Engineer: The target is a nuclear transport factor 2 family protein from Gammaproteobacteria, possibly a single domain of it.

Target sequence: MGERVVKQWLAAVAVIGALHAPAALGGEREVLADLLDRILAAADQRVMHETFWAEGLVYTSSSGQRFGKAEILAGFDPPADNADSPPAAVRYAAESVQIQLLEGAAVITFRLTADQGGERIGEYFNTGVFRLQQDGWKAVTWQATRIP

Starting design, a 93-residue minibinder: SQEEINRRWDELVAEIFRLVAEFRAILARFKKDPGNKDLQRAGERILDELQYYYDQLAEVSIGKDPLYATPYVSNAAEVIASRRQALAEVAAQ

In silico complex, binder last:
């Protein structure tokens, strides 16, 4: 009975976990890591910011300003017609990525690096909190701190 | 200081949006009077100023977070090039 009860509890946890945690943990870490890589590779694309940020985003910048998704997207508002984007001059990458999965949420911490022409021009500690929403993971809180 | 960076960023963004709105108004007038060289020159001066402010914004952006700042600086070339083309198209009518 104890072994069967423990097995049923573990199997129920595993089944619930497969619906919530094990499938989410195994697949969701990879999904979140990919999502981070994609926004860093395409930070100059409006559609990436439209899909990455939740509508209720609270962004706290390394300059001590606080704003939401609309303020980020406003950078794209001067429309650019009939133009091709040149290749991005600055390359972004994430280092020391740590992903903590919670129930229906995730916390990602990482060092963002910015390089131009092979030269490091900036580094930033970033913390993002994500919620799993109807259409996927969205960042709901973001904090960035510039490293001097 | 970070306060100076923040103030300069806000000032540059405000100037860029103001110049874009001014350009839109000049272009609308130029479309109604395509032979008006004064309107054409005014449009070109606005775009030269806009280039200057975008260059300054890119320099200041190093003091801002990439994920926030990139939308503001990344399309500058496209913003200016499309508007120079719009002026040239009206002038050719």
């Amino acid at each position: 009975m104890g072994e069967r009860v423990v097995k049923q509890w573990l199997a129920a946890v595993a089944v619930i976990g497969a619906l919530h945690a094990p499938a989410a943990l195994g697949g969701e870490r990879e999904v979140l890591a990919d999502l981070l890589d994609r926004i860093l590779a395409a930070a100059d694309q409006r559609v990436m910011h439209e899909t990455f940020w939740a509508e209720g985003l609270v962004y706290t910048s390394s300059s001590g300003q606080r704003f939401g998704k609309a303020e980020i997207l406003a950078g794209f508002d001067p429309p650019a017609d009939n133009a091709d984007s040149p290749p991005a001059a600055v390359r972004y990458a994430a280092e020391s990525v740590q992903i903590q999965l919670l129930e229906g949420a995730a916390v990602i911490t990482f060092r963002l690096t910015a390089d131009q022409g092979g030269e490091r021009i900036g580094e930033y500690f970033n913390t993002g909190v994500f919620r799993l929403q109807q259409d996927g993971w969205k960042a709901v809180t973001w904090q960035a701190t510039r490293i001097p | 200081s970070q306060e100076e960076i923040n103030r300069r960023w806000d000032e540059l963004v405000a100037e860029i949006f103001r110049l874009v709105a001014e350009f839109r108004a000049i272009l609308a007038r130029f479309k109604k009077d395509p032979g008006n060289k004064d309107l054409q020159r005014a449009g070109e001066r606005i775009l030269d100023e806009l280039q200057y402010y975008y260059d300054q914004l890119a320099e200041v952006s190093i003091g801002k977070d990439p994920l926030y700042a990139t939308p503001y600086v990344s399309n500058a070339a496209e913003v200016i090039a499309s508007r120079r083309q719009a002026l040239a198209e009206v002038a050719a009518q």

Where does it sit?

Analyst: On a site formed by the target's strands, helices and loops, including Y59, Y92, W142 and the stretch around P78. The binder meets it mainly through its third helix and the preceding loop. All structures and binding changes here are computed, and none is confirmed by measurement.

Engineer: The first trial is D10S. Does binding go up, down or stay flat?

Analyst: Down, in the prediction. Binder position 10, in the first helix, only grazes target Q65 as either aspartate or serine. Binder N6 gains packing against Q65, so the contacts don't explain the decline. The starting design remains the reference, the best so far.

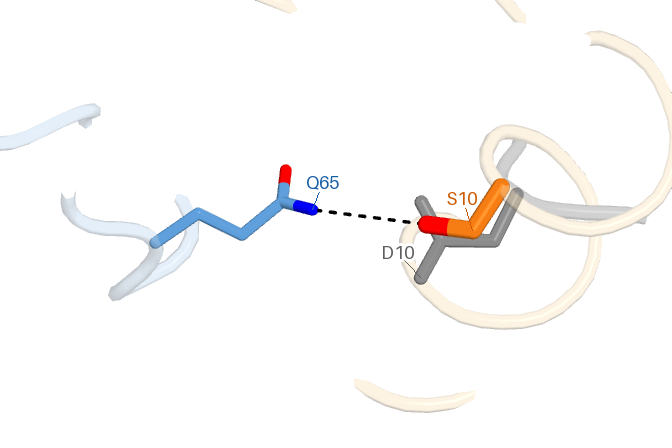
D10S near target Q65, with the old side chain gray, the new one orange and target residues blue. The close-ups each come from a single predicted structure, whose polar contacts are dashed; the text goes by what most predictions agree on, which may be fewer bonds.

Engineer: Is F17R with V79I an upgrade or a downgrade?

Analyst: A predicted upgrade, and both changes enter the reference. In the first helix, F17 lies against target P78, whereas arginine hydrogen-bonds to the backbone of target A74. In the third, the larger isoleucine keeps valine's contact with P78 and also reaches target A80. Binder N75 and R83 lose hydrogen bonds to the target's backbone. Either change could be responsible for the gain.

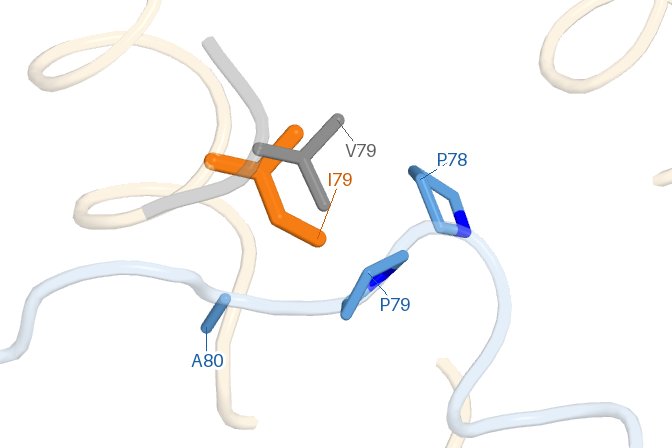
V79I beside target P78, P79 and A80.

Engineer: Does K64L gain or lose affinity against that reference?

Analyst: It gains predicted affinity and is carried forward. The loop lysine hydrogen-bonds to target S63, Q65 and Y124, while leucine only brushes S63 and Y124. Binder Q2 picks up a hydrogen bond to the backbone of target S62. The contacts give no clear explanation, though holding a flexible, charged lysine in place may cost more than its bonds return.

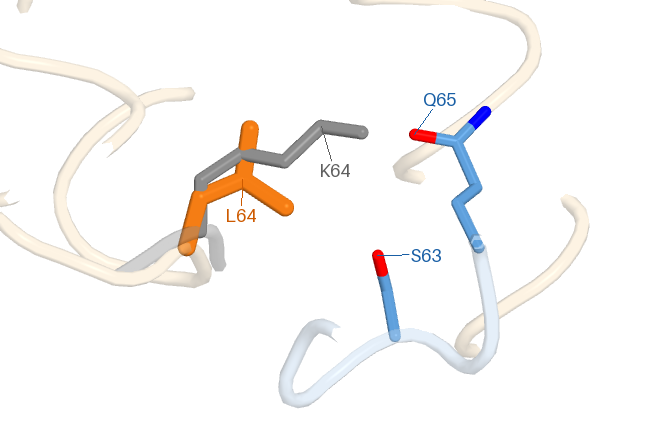
K64L near target S63 and Q65.

Engineer: Does R83L make this a better binder?

Analyst: No, a worse one by prediction, so arginine stays. From the third helix, R83 rests against target P78, while leucine makes no lasting contact. The shorter side chain probably cannot reach that loop.

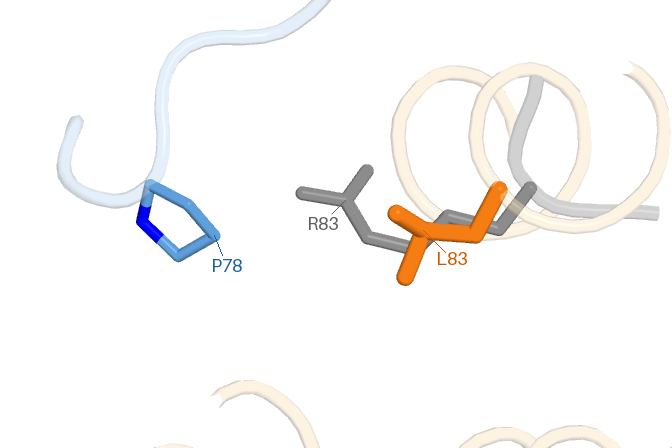
R83L near target P78.

Engineer: Would leaving L67A with I79T off the panel mean missing a better binder?

Analyst: No, predicted binding declines sharply, and neither change is kept. Binder L67 nestles against target W53 and W142, and I79 against target P78. The variant has no reliable modelled placement, so its contacts are unknown. Both changes remove hydrophobic bulk from the third helix, but their effects cannot be separated.

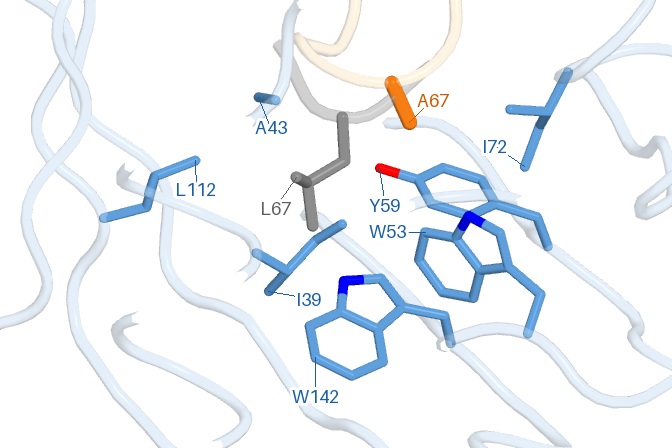
L67A among target I39, W53, Y59 and W142.

Engineer: Up, down or flat for P71I?

Analyst: Far down, as modelled, so proline stays. Early in the third helix, it fits against target H49, G75 and F76. With isoleucine, no dependable complex emerges. A branched side chain may not fit the space that the compact ring occupies.

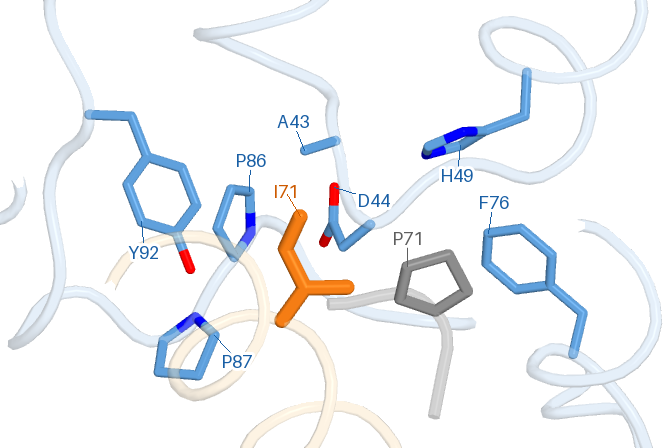
P71I laid onto the earlier design's pose, near target D44, H49, F76 and Y92.

Engineer: Is L67Y an upgrade or a downgrade?

Analyst: A large predicted downgrade, and it is not kept. Leucine's packing against target W53 and W142 gives way to an uncertain binding position. Tyrosine is larger and carries a polar hydroxyl, which may suit this hydrophobic pocket poorly. This time position 67 alone accounts for the loss.

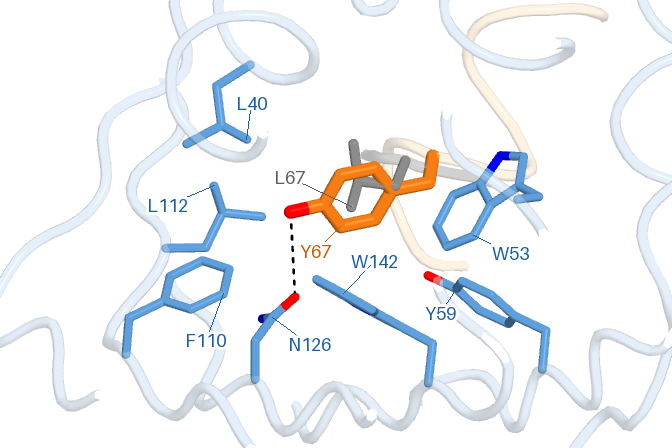
L67Y among target L40, W53, Y59 and W142.

Engineer: Does L27F gain or lose affinity?

Analyst: Neither; predicted affinity is about the same, and the reference stands. Neither leucine nor phenylalanine at this first-helix position keeps in contact with the target, so the extra bulk has little to engage there.

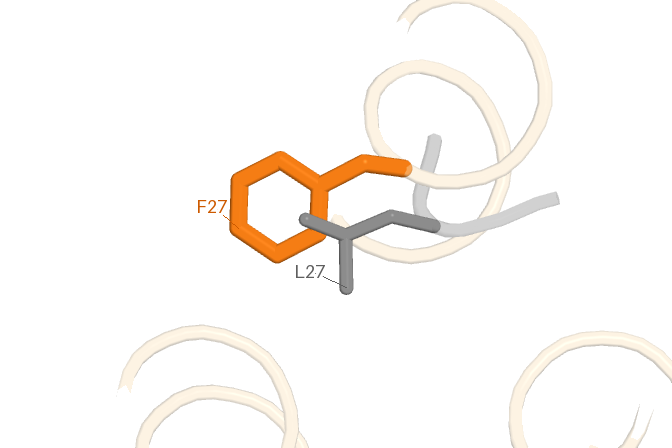
L27F, with no target residue close enough to be drawn.

Engineer: Does E78R make a better binder?

Analyst: Yes, the prediction says it does, and it joins the reference. The third-helix glutamate lies against target A80. Arginine keeps that contact, packs against target D44 and S85, and forms both a salt bridge and a backbone hydrogen bond with D44. Placing a positive charge beside that aspartate plausibly helps. Binder N75 also gains hydrogen bonds to the backbone of target F76 and P78, though binder R83 leaves P78.

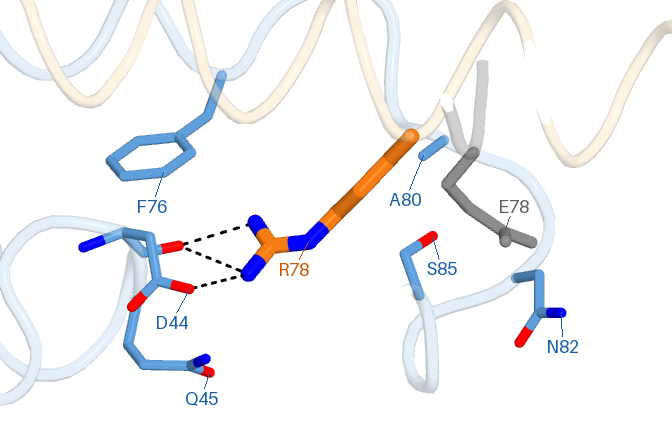
E78R near target D44, A80 and S85.

Engineer: Would skipping Q2H mean missing a better binder?

Analyst: No, it is expected to bind about the same, and glutamine stays. At the start of the first helix, histidine preserves the packing against target S63 but drops the hydrogen bond to the backbone of target S62. That bond apparently contributes little.

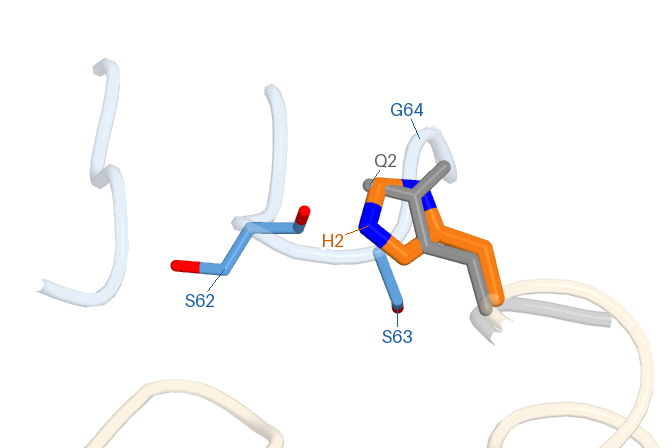
Q2H beside target S62, S63 and G64.

Engineer: Which way does Y72W move binding?

Analyst: Steeply down in the prediction, so tyrosine remains. Both third-helix rings lie against target A74 and G75, but only tyrosine hydrogen-bonds to the backbone of target E71. Its hydroxyl probably anchors the ring, and tryptophan's bulk may also fit poorly. New packing between binder S82 and target D81 does not compensate.

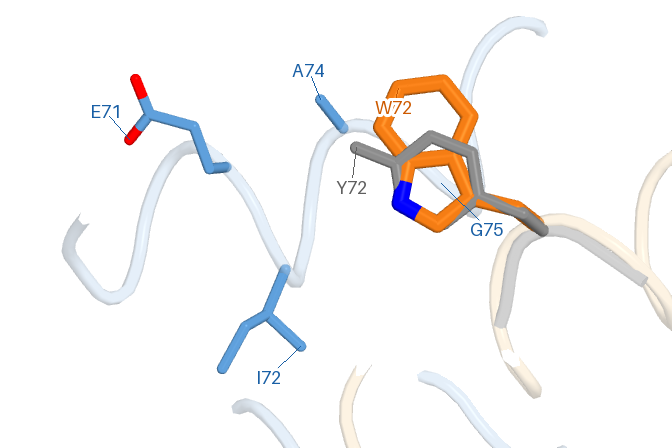
Y72W beside target E71, A74 and G75.

Engineer: Upgrade or downgrade for R17A with R78I?

Analyst: A major computed downgrade, so both arginines stay. Alanine loses the hydrogen bond to target A74. Isoleucine touches target S85 and P86 but gives up every interaction with target D44. Binder R83 also loses a salt bridge to target D81. These lost polar contacts could explain the drop, though neither change is isolated.

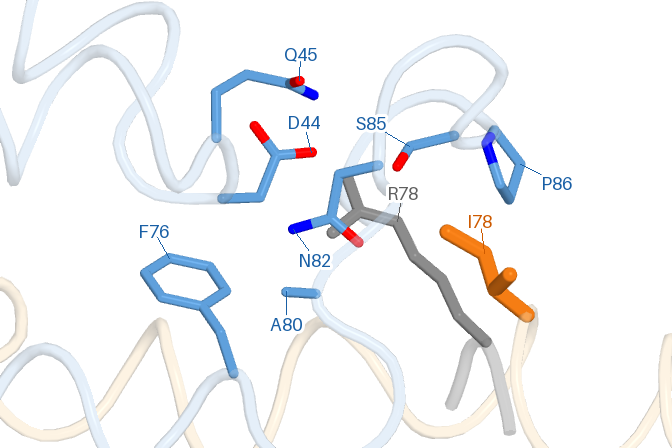
R78I near target D44, S85 and P86.

Engineer: Does P71T gain or lose affinity?

Analyst: It loses a great deal of predicted affinity and is set aside. Threonine keeps proline's packing against target H49, G75 and F76, and adds a hydrogen bond to the backbone of target I72. Elsewhere contacts shift both ways: binder R17 releases target A74, while binder R24 pairs with target D77. The local contacts don't explain the loss. Since isoleucine also fares badly, proline's shape or backbone restraint may be what matters.

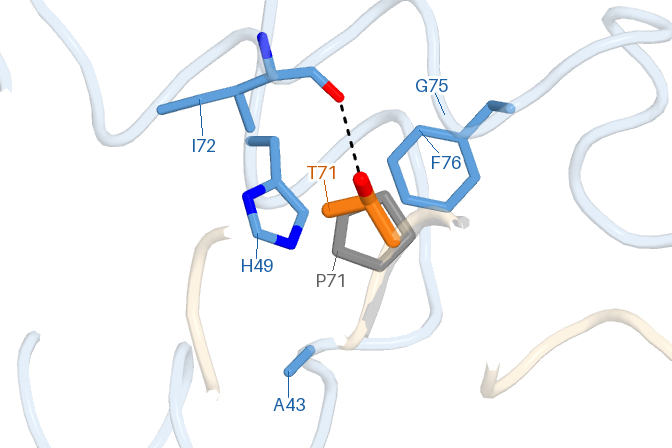
P71T among target H49, I72, G75 and F76.

Engineer: Do D65E and S82N together make a better binder?

Analyst: No, a much worse one as modelled, and neither is kept. In the binder's loop, D65 hydrogen-bonds to target Y59 and S62. The longer glutamate holds S62 but loses Y59. Third-helix position 82 only skims the target's loop around D81 with either side chain, and binder N75 loses its bonds to target F76 and P78. Losing Y59 is a plausible cause, but S82N could contribute.

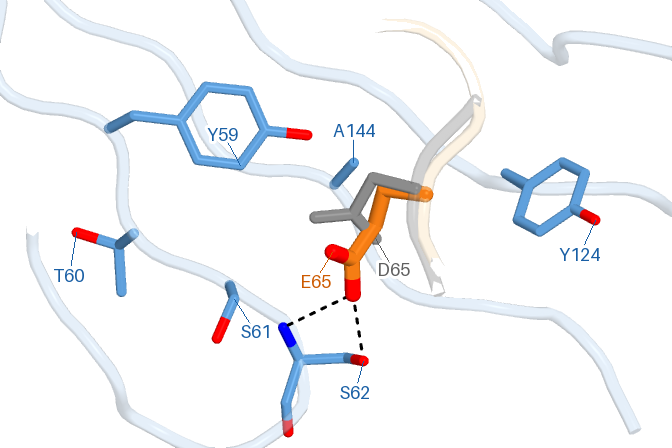
D65E near target Y59, S61, S62 and A144.

Engineer: Would omitting P66I mean missing a better binder?

Analyst: No, expected binding falls a long way, so proline stays. It opens the third helix, against target Y92, L112 and Y124. Isoleucine keeps the tyrosines but loses L112, while neighbouring binder D65 loses its contact with target S61 and its bond to the backbone of target S62. The rigid ring may both fill this spot and position that aspartate.

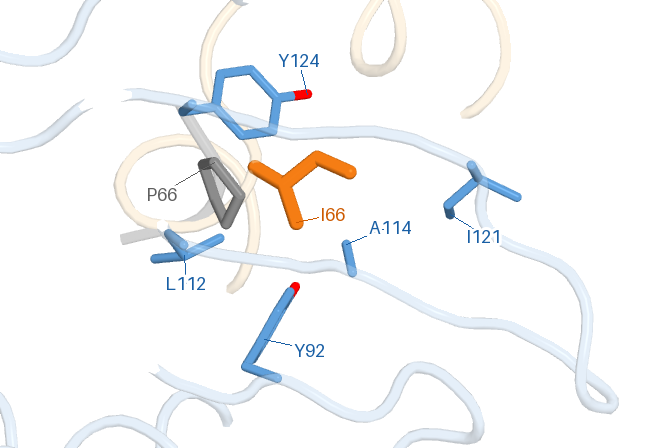
P66I among target Y92, L112 and Y124.

Engineer: Up, down or flat for P71Y?

Analyst: Far down by prediction, and the reference is unchanged. Proline's fit against target H49, G75 and F76 is replaced by no trustworthy arrangement at all. Hydrophobic, polar and aromatic replacements all do badly here, which suggests a need for proline's compact, rigid ring.

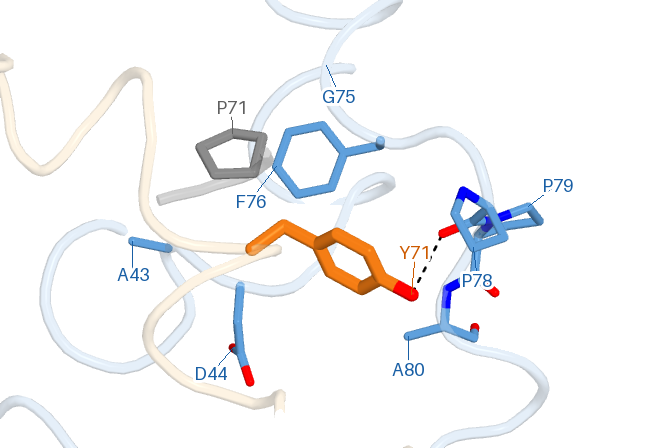
P71Y near target D44, G75, F76 and P78.

Engineer: Which design is best overall?

Analyst: The one carrying F17R, V79I, K64L and E78R. It is predicted to bind far better than the start, with a confidently modelled interface.

Final sequence: SQEEINRRWDELVAEIRRLVAEFRAILARFKKDPGNKDLQRAGERILDELQYYYDQLAEVSIGLDPLYATPYVSNAARIIASRRQALAEVAAQ

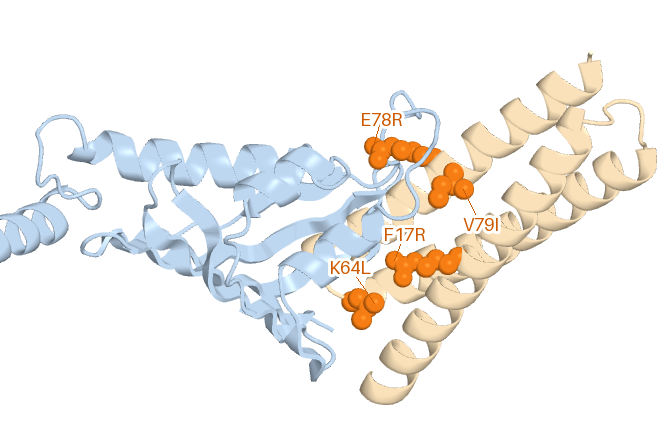
The final complex, with the target pale blue, the binder pale orange and side chains that differ from the start as orange spheres.

Engineer: What does this target want from a binder?

Analyst: The predictions favor a closely fitted start to the third helix: proline at 66 against target Y92, L112 and Y124, leucine at 67 against W53 and W142, proline at 71 against H49, G75 and F76, and tyrosine at 72 bonding to the backbone of E71.

Around that core, they favor arginine at binder position 78, facing target D44, arginine over leucine at 83, and leucine over lysine at 64. Binder D65, R17 and I79 also look useful, though the evidence comes only from paired changes. Binder positions 2 and 27 tolerate the replacements tried, while serine at 10 is disfavored.

The predictions argue against replacing either proline, enlarging the side chains at 67 or 72, or putting a negative charge at 78. An added hydrogen bond is no guarantee of better predicted binding when the change disturbs the core.